# Substitutions in a minibinder against an AraC effector-binding domain

The target was an AraC effector-binding domain-containing protein from Acidobacteriota.

Target sequence: MREVGPQRIAAVSGKATHATLPARIRALFDQFYAGFKGKGGLNVVYYPACGPGEFDIHCGVLLDHGDSALPAGTVATTAYWGPYDRMKPAHEAIHRWAREHGRKLAGPSWEVYGHWSDDPAKLRTDIFYLLSQ

Starting binder sequence: STPPERIFALLLRFARRYAGEEENPIALEYVVMRLKGLAREYRDSDPRLARRAMRVARRLMRRLAQ

Predicted structure:
């Protein structure tokens, strides 16, 4: 459990379902980089309110002068190391932790992707869930 | 669905931008990941495209190592 301050991002938005998510993320990042100029930080996927049906998703980069921001506040977070298509248990671990500690998830969540590597064991993704009071 | 040749052309434009005009190693990492994914996806159905995508990906990986 950790406090995070405001983190600005530049991103493009779209909609996805859990079934379409991998393809939608690829398409949104292609769209983002087609329009983005300059030097940005690490890649971010932001889910303002992920749910069982169709939900909003934002794909982009950390950027100090970006037009939007990730939520600030108390978060549940974990680092996941491995291939991107195997990170669901890390998300589930955060949900389990919240239940075990009587904490409620507020809705927003996001992923920050570390530097890419050809070795999947070196891929780091930090996963964040905003906690409610 | 978007034809793979169009996706490859787009990724080549990103590579030129981020390796030269607006050097951006993190964006180049994205391009490498996408090229390797494209190559993997089309290895059987369009092996010529897959080989081209891998060739570019390997070139960019060498640049990133410098």
């Amino acid at each position: 459990m950790r406090e995070v301050g405001p983190q600005r991002i530049a991103a493009v938005s779209g909609k996805a379902t859990h079934a379409t998510l991998p393809a939608r993320i690829r398409a949104l990042f292609d769209q983002f980089y087609a329009g983005f100029k300059g030097k940005g930080g690490l890649n971010v996927v932001y889910y303002p309110a992920c749910g069982p049906g169709e939900f909003d998703i934002h794909c982009g980069v950390l950027l100090d002068h970006g037009d939007s921001a990730l939520p600030a506040g108390t978060v549940a977070t974990t680092a996941y190391w491995g291939p991107y298509d195997r990170m669901k248990p890390a998300h589930e671990a955060i949900h389990r932790w919240a239940r075990e500690h009587g904490r409620k998830l507020a809705g927003p969540s996001w992923e920050v992707y570390g530097h890419w590597s050809d070795d999947p064991a070196k891929l780091r993704t930090d996963i964040f869930y905003l906690l409610s009071q | 669905s978007t034809p793979p040749e169009r996706i490859f052309a787009l990724l080549l434009r990103f590579a030129r931008r981020y390796a030269g005009e607006e050097e951006n190693p993190i964006a180049l990492e994205y391009v490498v990941m996408r090229l390797k994914g494209l190559a993997r996806e089309y290895r059987d159905s369009d092996p010529r495209l897959a080989r081209r995508a891998m060739r570019v990906a390997r070139r960019l990986m060498r640049r990133l190592a410098q």

All structures and binding outcomes here come from computed predictions of the interface, and none was measured.

## 1. Y18F

When Y18F was introduced into the starting design, predicted binding improved. Tyr18, in the binder's first helix, had packed against target Tyr33 and hydrogen-bonded to the backbone of Tyr33 and Phe36. Phenylalanine gave up those bonds but kept the packing, while the backbone of binder Glu23 gained a hydrogen bond to target Lys39. The ring apparently mattered more than its hydroxyl, and this mutant became the best design so far.

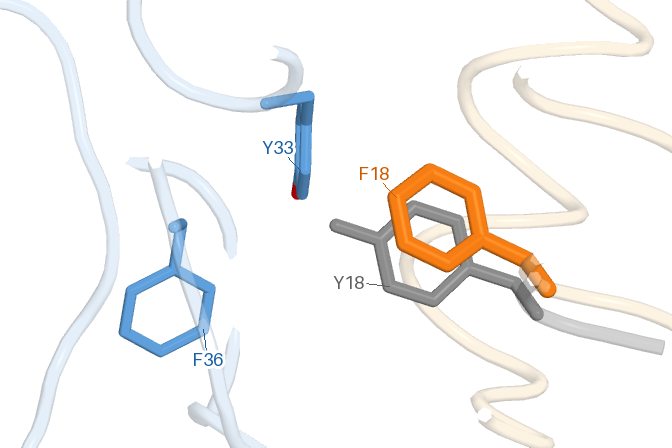
Y18F beside target Tyr33 and Phe36, with the old side chain gray, the new one orange and target residues blue. Here and below, any dashes link polar atoms that lie close in one sampled model; the text follows the consensus of the predictions, so the two can differ.

## 2. R17Y

For the R17Y mutant, predicted affinity fell sharply relative to the best design so far. Binder Arg17, also in the first helix, had hydrogen-bonded to the backbone of target Tyr33 and Phe36, despite the nearby positive charge of Lys37. Tyrosine only grazed Phe36 and Lys37. Arginine's bonds to the backbone seemed to outweigh any repulsion, and it stayed.

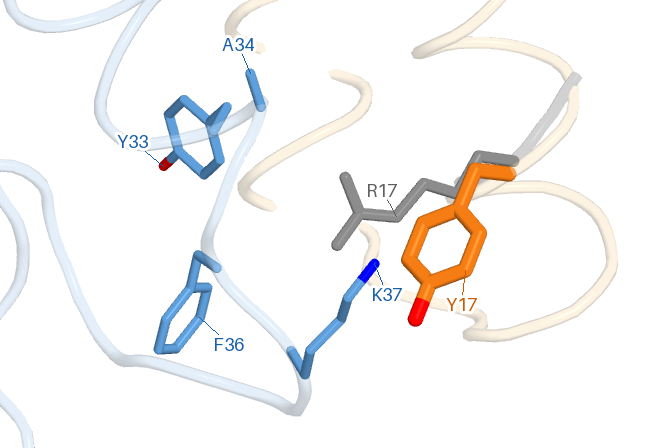
R17Y with target Tyr33, Ala34, Phe36 and Lys37.

## 3. A27V

In the A27V mutant, the binder's modelled hold on the target was weaker. Valine, in the second helix, lay against target Tyr33 as alanine had. Binder Arg17, Glu21 and Asn24 gained contacts, but Phe18 lost its packing on target Tyr33, Ile26 left target Gly41, and the Glu23 hydrogen bond disappeared. The branched side chain may have crowded a close fit, so Ala27 was kept.

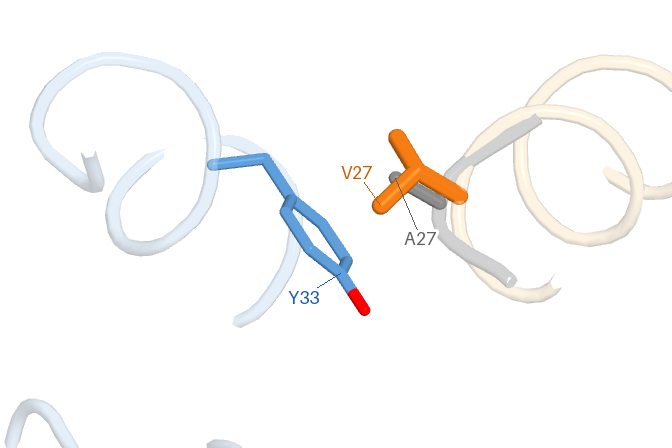
A27V with target Tyr33.

## 4. R17F

With the binder carrying R17F, its expected affinity fell. Phenylalanine packed against target Lys37 but could not reproduce arginine's hydrogen bonds to the backbone, and binder Glu23 lost its bond to target Lys39. The setback was smaller than with tyrosine, but both results suggested that a ring was a poor exchange for those bonds. Arg17 remained.

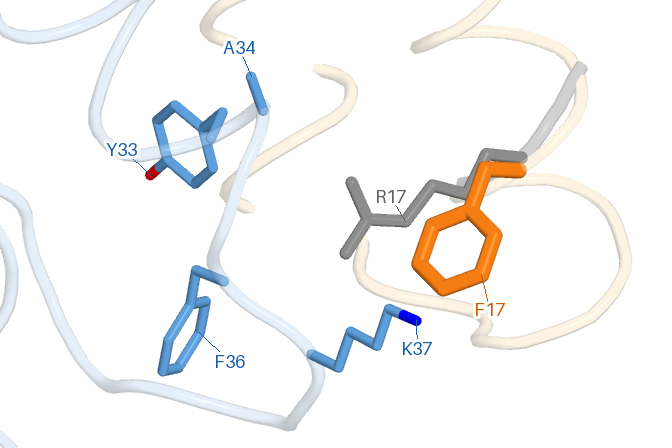
R17F with target Tyr33, Ala34, Phe36 and Lys37.

## 5. F14A

When F14A was introduced, predicted binding declined steeply. Phe14, in the binder's first helix, had covered target Asp30, Tyr33 and Ala34, whereas alanine hardly reached Tyr33. Binder Glu29 and Met61 also lost their packing on target Trp116, and the Glu23 bond went too. A methyl group was probably too little to fill this space, and the substitution was dropped.

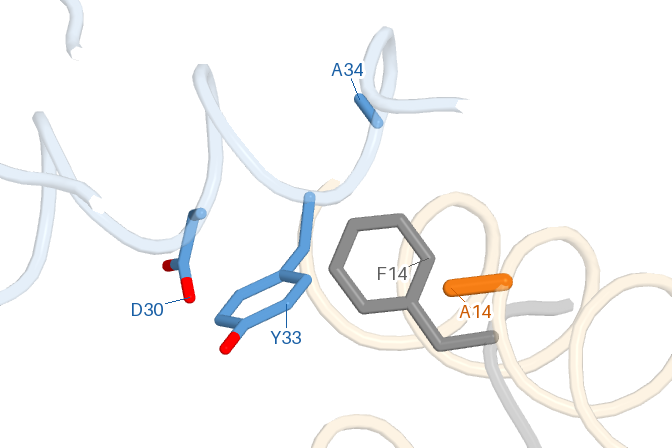
F14A with target Asp30, Tyr33 and Ala34.

## 6. Y30K

For the Y30K mutant, computed affinity fell a long way. Tyr30, in the binder's second helix, had packed against target Phe29 and Tyr33 and hydrogen-bonded to Asp30 and the backbone of Arg26 and Asp30. With lysine there, the binder could not be placed reliably. A flexible, charged chain presumably could not replace a ring that offered both nonpolar surface and a well-placed hydroxyl. Tyr30 stayed.

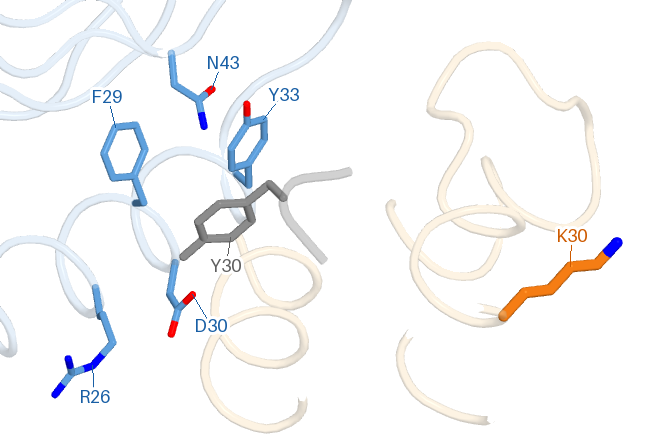
Y30K laid onto the earlier design's pose, with target Arg26, Phe29, Asp30, Tyr33 and Asn43.

## 7. F14L

In the F14L mutant, the predicted hold on the target was stronger. Leucine kept the packing against target Tyr33 while giving up phenylalanine's contacts with Asp30 and Ala34, so the contacts alone did not explain the gain. Taken with the alanine result, it suggested that this binder position needed enough nonpolar bulk to reach Tyr33, but no ring. F14L joined Y18F in the best design so far.

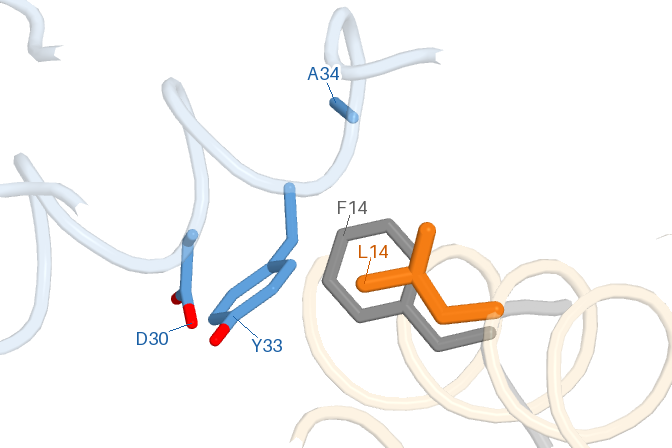
F14L with target Asp30, Tyr33 and Ala34.

## 8. N24A

With N24A in the binder, expected affinity held about steady. Asn24, in the loop between the first two helices, had only brushed target Phe36, Gly38, Lys39 and Gly40, and alanine made no lasting contact. The amide seemed to contribute little, but removing it brought no advantage, so Asn24 was retained.

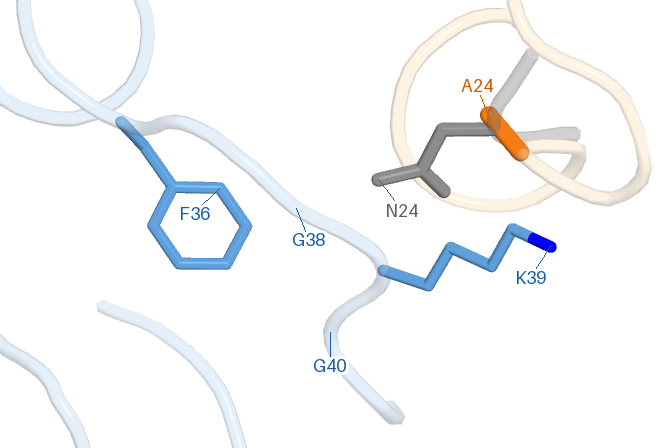
N24A with target Phe36, Gly38, Lys39 and Gly40.

## 9. E29P

When E29P was introduced, modelled binding declined severely. Glu29, in the binder's second helix, had packed against target His115 and Trp116 and hydrogen-bonded to His115 and the Trp116 backbone. Proline kept only the Trp116 packing. Binder Ile26, Lys36 and Met61 also lost packing on target Leu42, Trp116 and Asp118, respectively. Besides removing the hydrogen bonds, proline may have distorted the helix, and it was not kept.

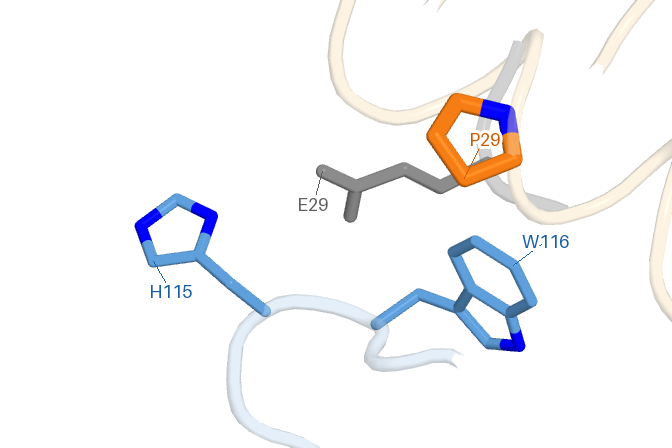
E29P with target His115 and Trp116.

## 10. R13L

For the R13L mutant, predicted affinity dropped sharply. Arg13, in the binder's first helix, had made only glancing contact with target Ala34. Leucine packed against target Phe29, Asn43 and Tyr113, but in a shifted pose. That cost the hydrogen bonds from binder Arg17 and Tyr30 to the backbone of target Phe36 and Arg26, respectively, and the packing of binder Met61 on target Asp118. The new nonpolar patch may have favored a poorer placement, so Arg13 stayed.

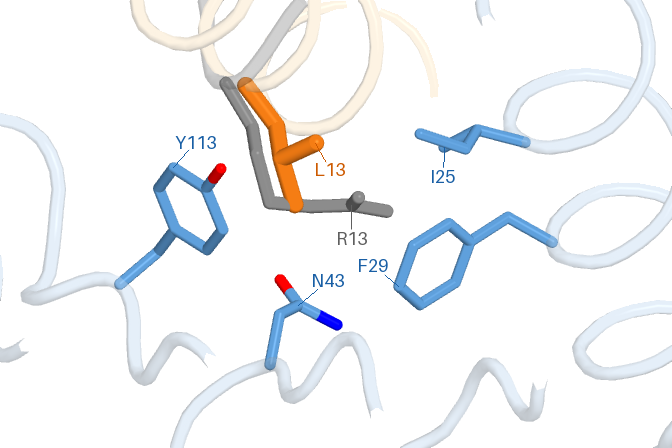
R13L with the old binder laid onto the new pose, showing target Ile25, Phe29, Asn43 and Tyr113.

## 11. N24D

In the N24D mutant, the computed hold on the target was much weaker. Aspartate packed against target Lys39, where asparagine had only skimmed the loop, so the contacts gave no clear cause. Since alanine had been tolerated, the added charge was a likelier culprit than the missing amide, perhaps because it lay near backbone carbonyls and the binder's own glutamates. The substitution was discarded.

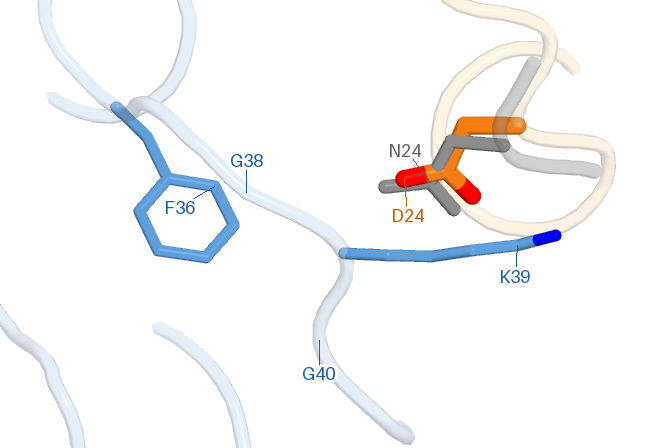
N24D with target Phe36, Gly38, Lys39 and Gly40.

## 12. R34T

With the binder carrying R34T, its predicted affinity fell steeply. Arg34, in the second helix, had formed a salt bridge with target Asp30 and packed against target Arg26 despite their like charges. The mutant adopted a different pose, with threonine against target Pro89. The salt bridge had probably helped fix the binder's position, and Arg34 was kept.

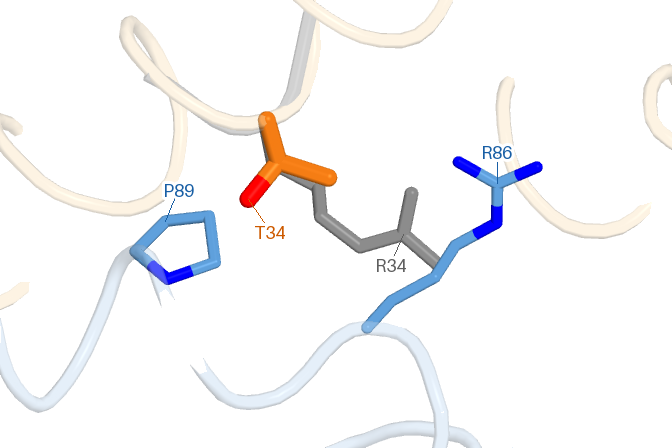
R34T with the old binder laid onto the new pose, showing target Arg86 and Pro89.

## 13. L11I

When L11I was introduced, predicted binding declined. Both side chains, in the binder's first helix, made only marginal contact with target Asp30, which left the result unexplained. Isoleucine branches closer to the backbone and may have suited the helix less well. Leu11 remained.

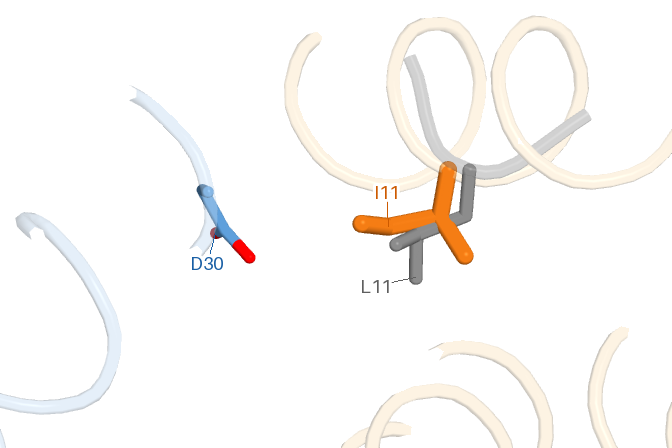
L11I with target Asp30.

## 14. A27S

For the A27S mutant, modelled affinity fell. Serine at this binder position still rested against target Tyr33, but added a hydroxyl that made no hydrogen bond to the target. With valine also unfavorable, the spot appeared to prefer a side chain both small and nonpolar. Ala27 was retained.

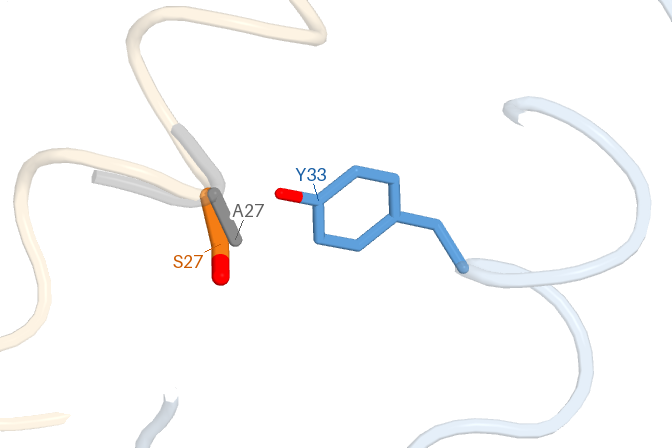
A27S with target Tyr33.

## 15. R34W

In the R34W mutant, the expected hold on the target was far weaker. The salt bridge to target Asp30 vanished and the binder again sat differently, with tryptophan against target Tyr80, Pro83, Arg86 and Pro89. This broad new packing apparently could not make up for the original arrangement, and the substitution was dropped.

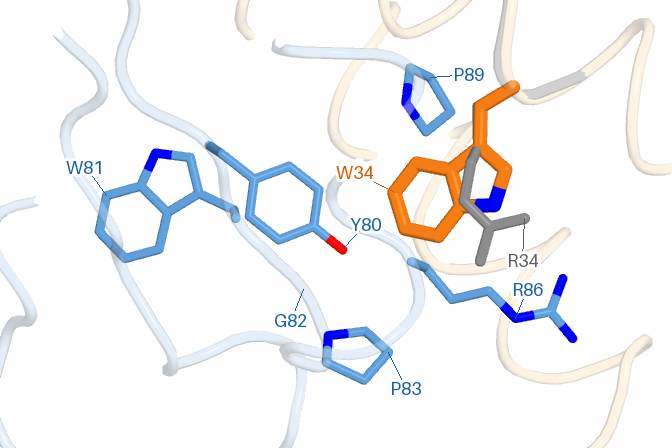
R34W with the old binder laid onto the new pose, showing target Tyr80, Trp81, Gly82, Pro83, Arg86 and Pro89.

## 16. A27L

With A27L in the binder, predicted affinity fell heavily. Alanine had fitted against target Tyr33, but leucine yielded no dependable pose. Being larger than valine and faring worse, it supported the inference that there was little room beside the ring. Alanine stayed.

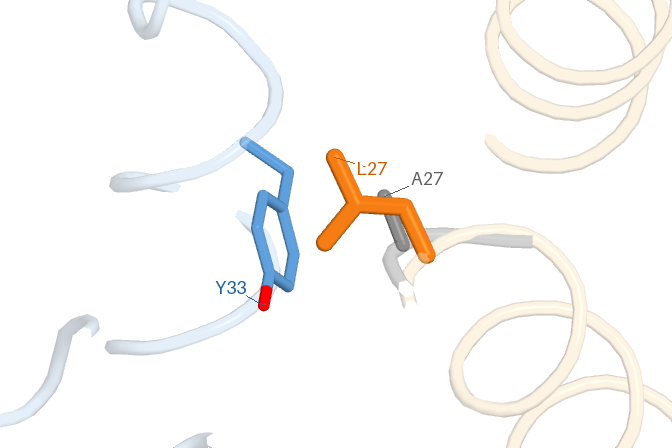
A27L with target Tyr33.

## 17. E29S

When E29S was introduced, computed binding declined. Serine still packed against target Trp116 but lost the His115 contact and glutamate's hydrogen bonds, and binder Ile26 came away from target Leu42. The loss was milder than with proline, yet both pointed to a need for glutamate's reach and its hydrogen-bond acceptors. Glu29 was kept.

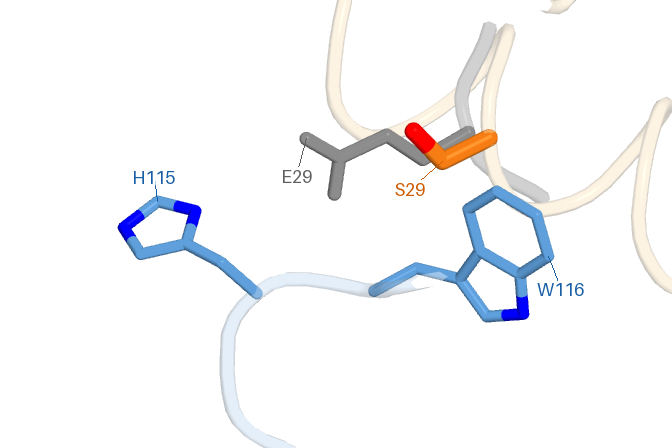
E29S with target His115 and Trp116.

## 18. R34E

For the R34E mutant, predicted affinity fell sharply, and no reliable pose emerged. Glutamate might have complemented target Arg26, but it replaced the salt bridge partner of target Asp30 with a like charge. As with threonine and tryptophan, losing that pairing was the likely cause, and the binder kept Arg34.

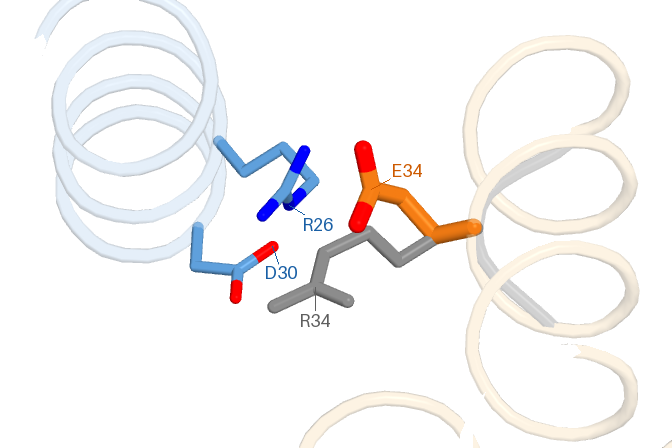
R34E laid onto the earlier design's pose, with target Arg26 and Asp30.

## 19. P25R

In the P25R mutant, the modelled hold on the target was stronger. Pro25, at the start of the binder's second helix, had just grazed target Lys39, and arginine made no persistent target contact. Binder Phe18, however, gained packing against target Phe36. The benefit was probably indirect, perhaps a local adjustment of the backbone, and the substitution was carried forward.

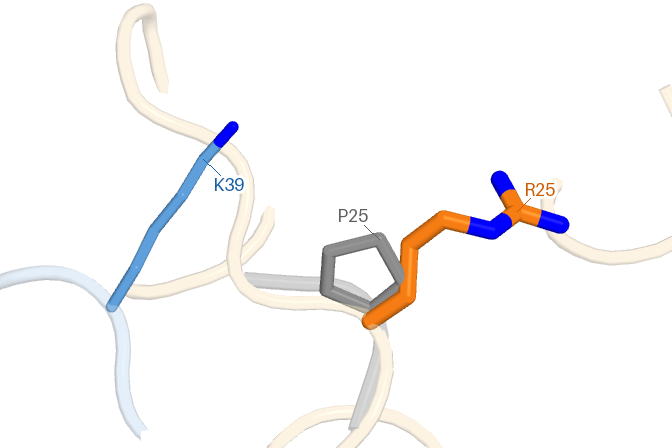
P25R with target Lys39.

## What this target wants from a binder

The best design overall combined F14L, Y18F and P25R. It was predicted to bind far better than the starting design, with a confidently modelled interface.

Final binder sequence: STPPERIFALLLRLARRFAGEEENRIALEYVVMRLKGLAREYRDSDPRLARRAMRVARRLMRRLAQ

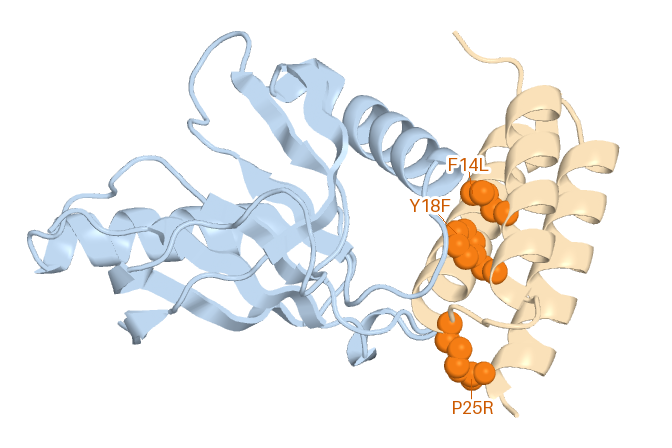
The final complex, with the target pale blue, the binder pale orange and side chains that differ from the start as orange spheres.

The predictions favored nonpolar side chains of the right size around target Tyr33: leucine at binder position 14, phenylalanine at 18 and alanine at 27, together with the ring of Tyr30. They also favored specific polar partners: binder Arg17 for the target backbone around Tyr33 and Phe36, Tyr30 and Arg34 for target Asp30, and Glu29 for target His115 and Trp116. Binder Val32, Met33, Lys36 and Met61 packed against target Trp116, and Lys36 paired with target Asp118, though these positions were never varied. Away from the main contacts, arginine was preferred to proline at binder position 25.

The predictions disfavored shrinking binder position 14 to alanine, putting a ring at 17, adding bulk or polarity at 27, and every replacement tried at 29, 30 and 34. Even at the edge of the interface, they argued against isoleucine at 11, leucine at 13 and aspartate at 24. New packing that came with a displaced binder consistently lost out to the original pose.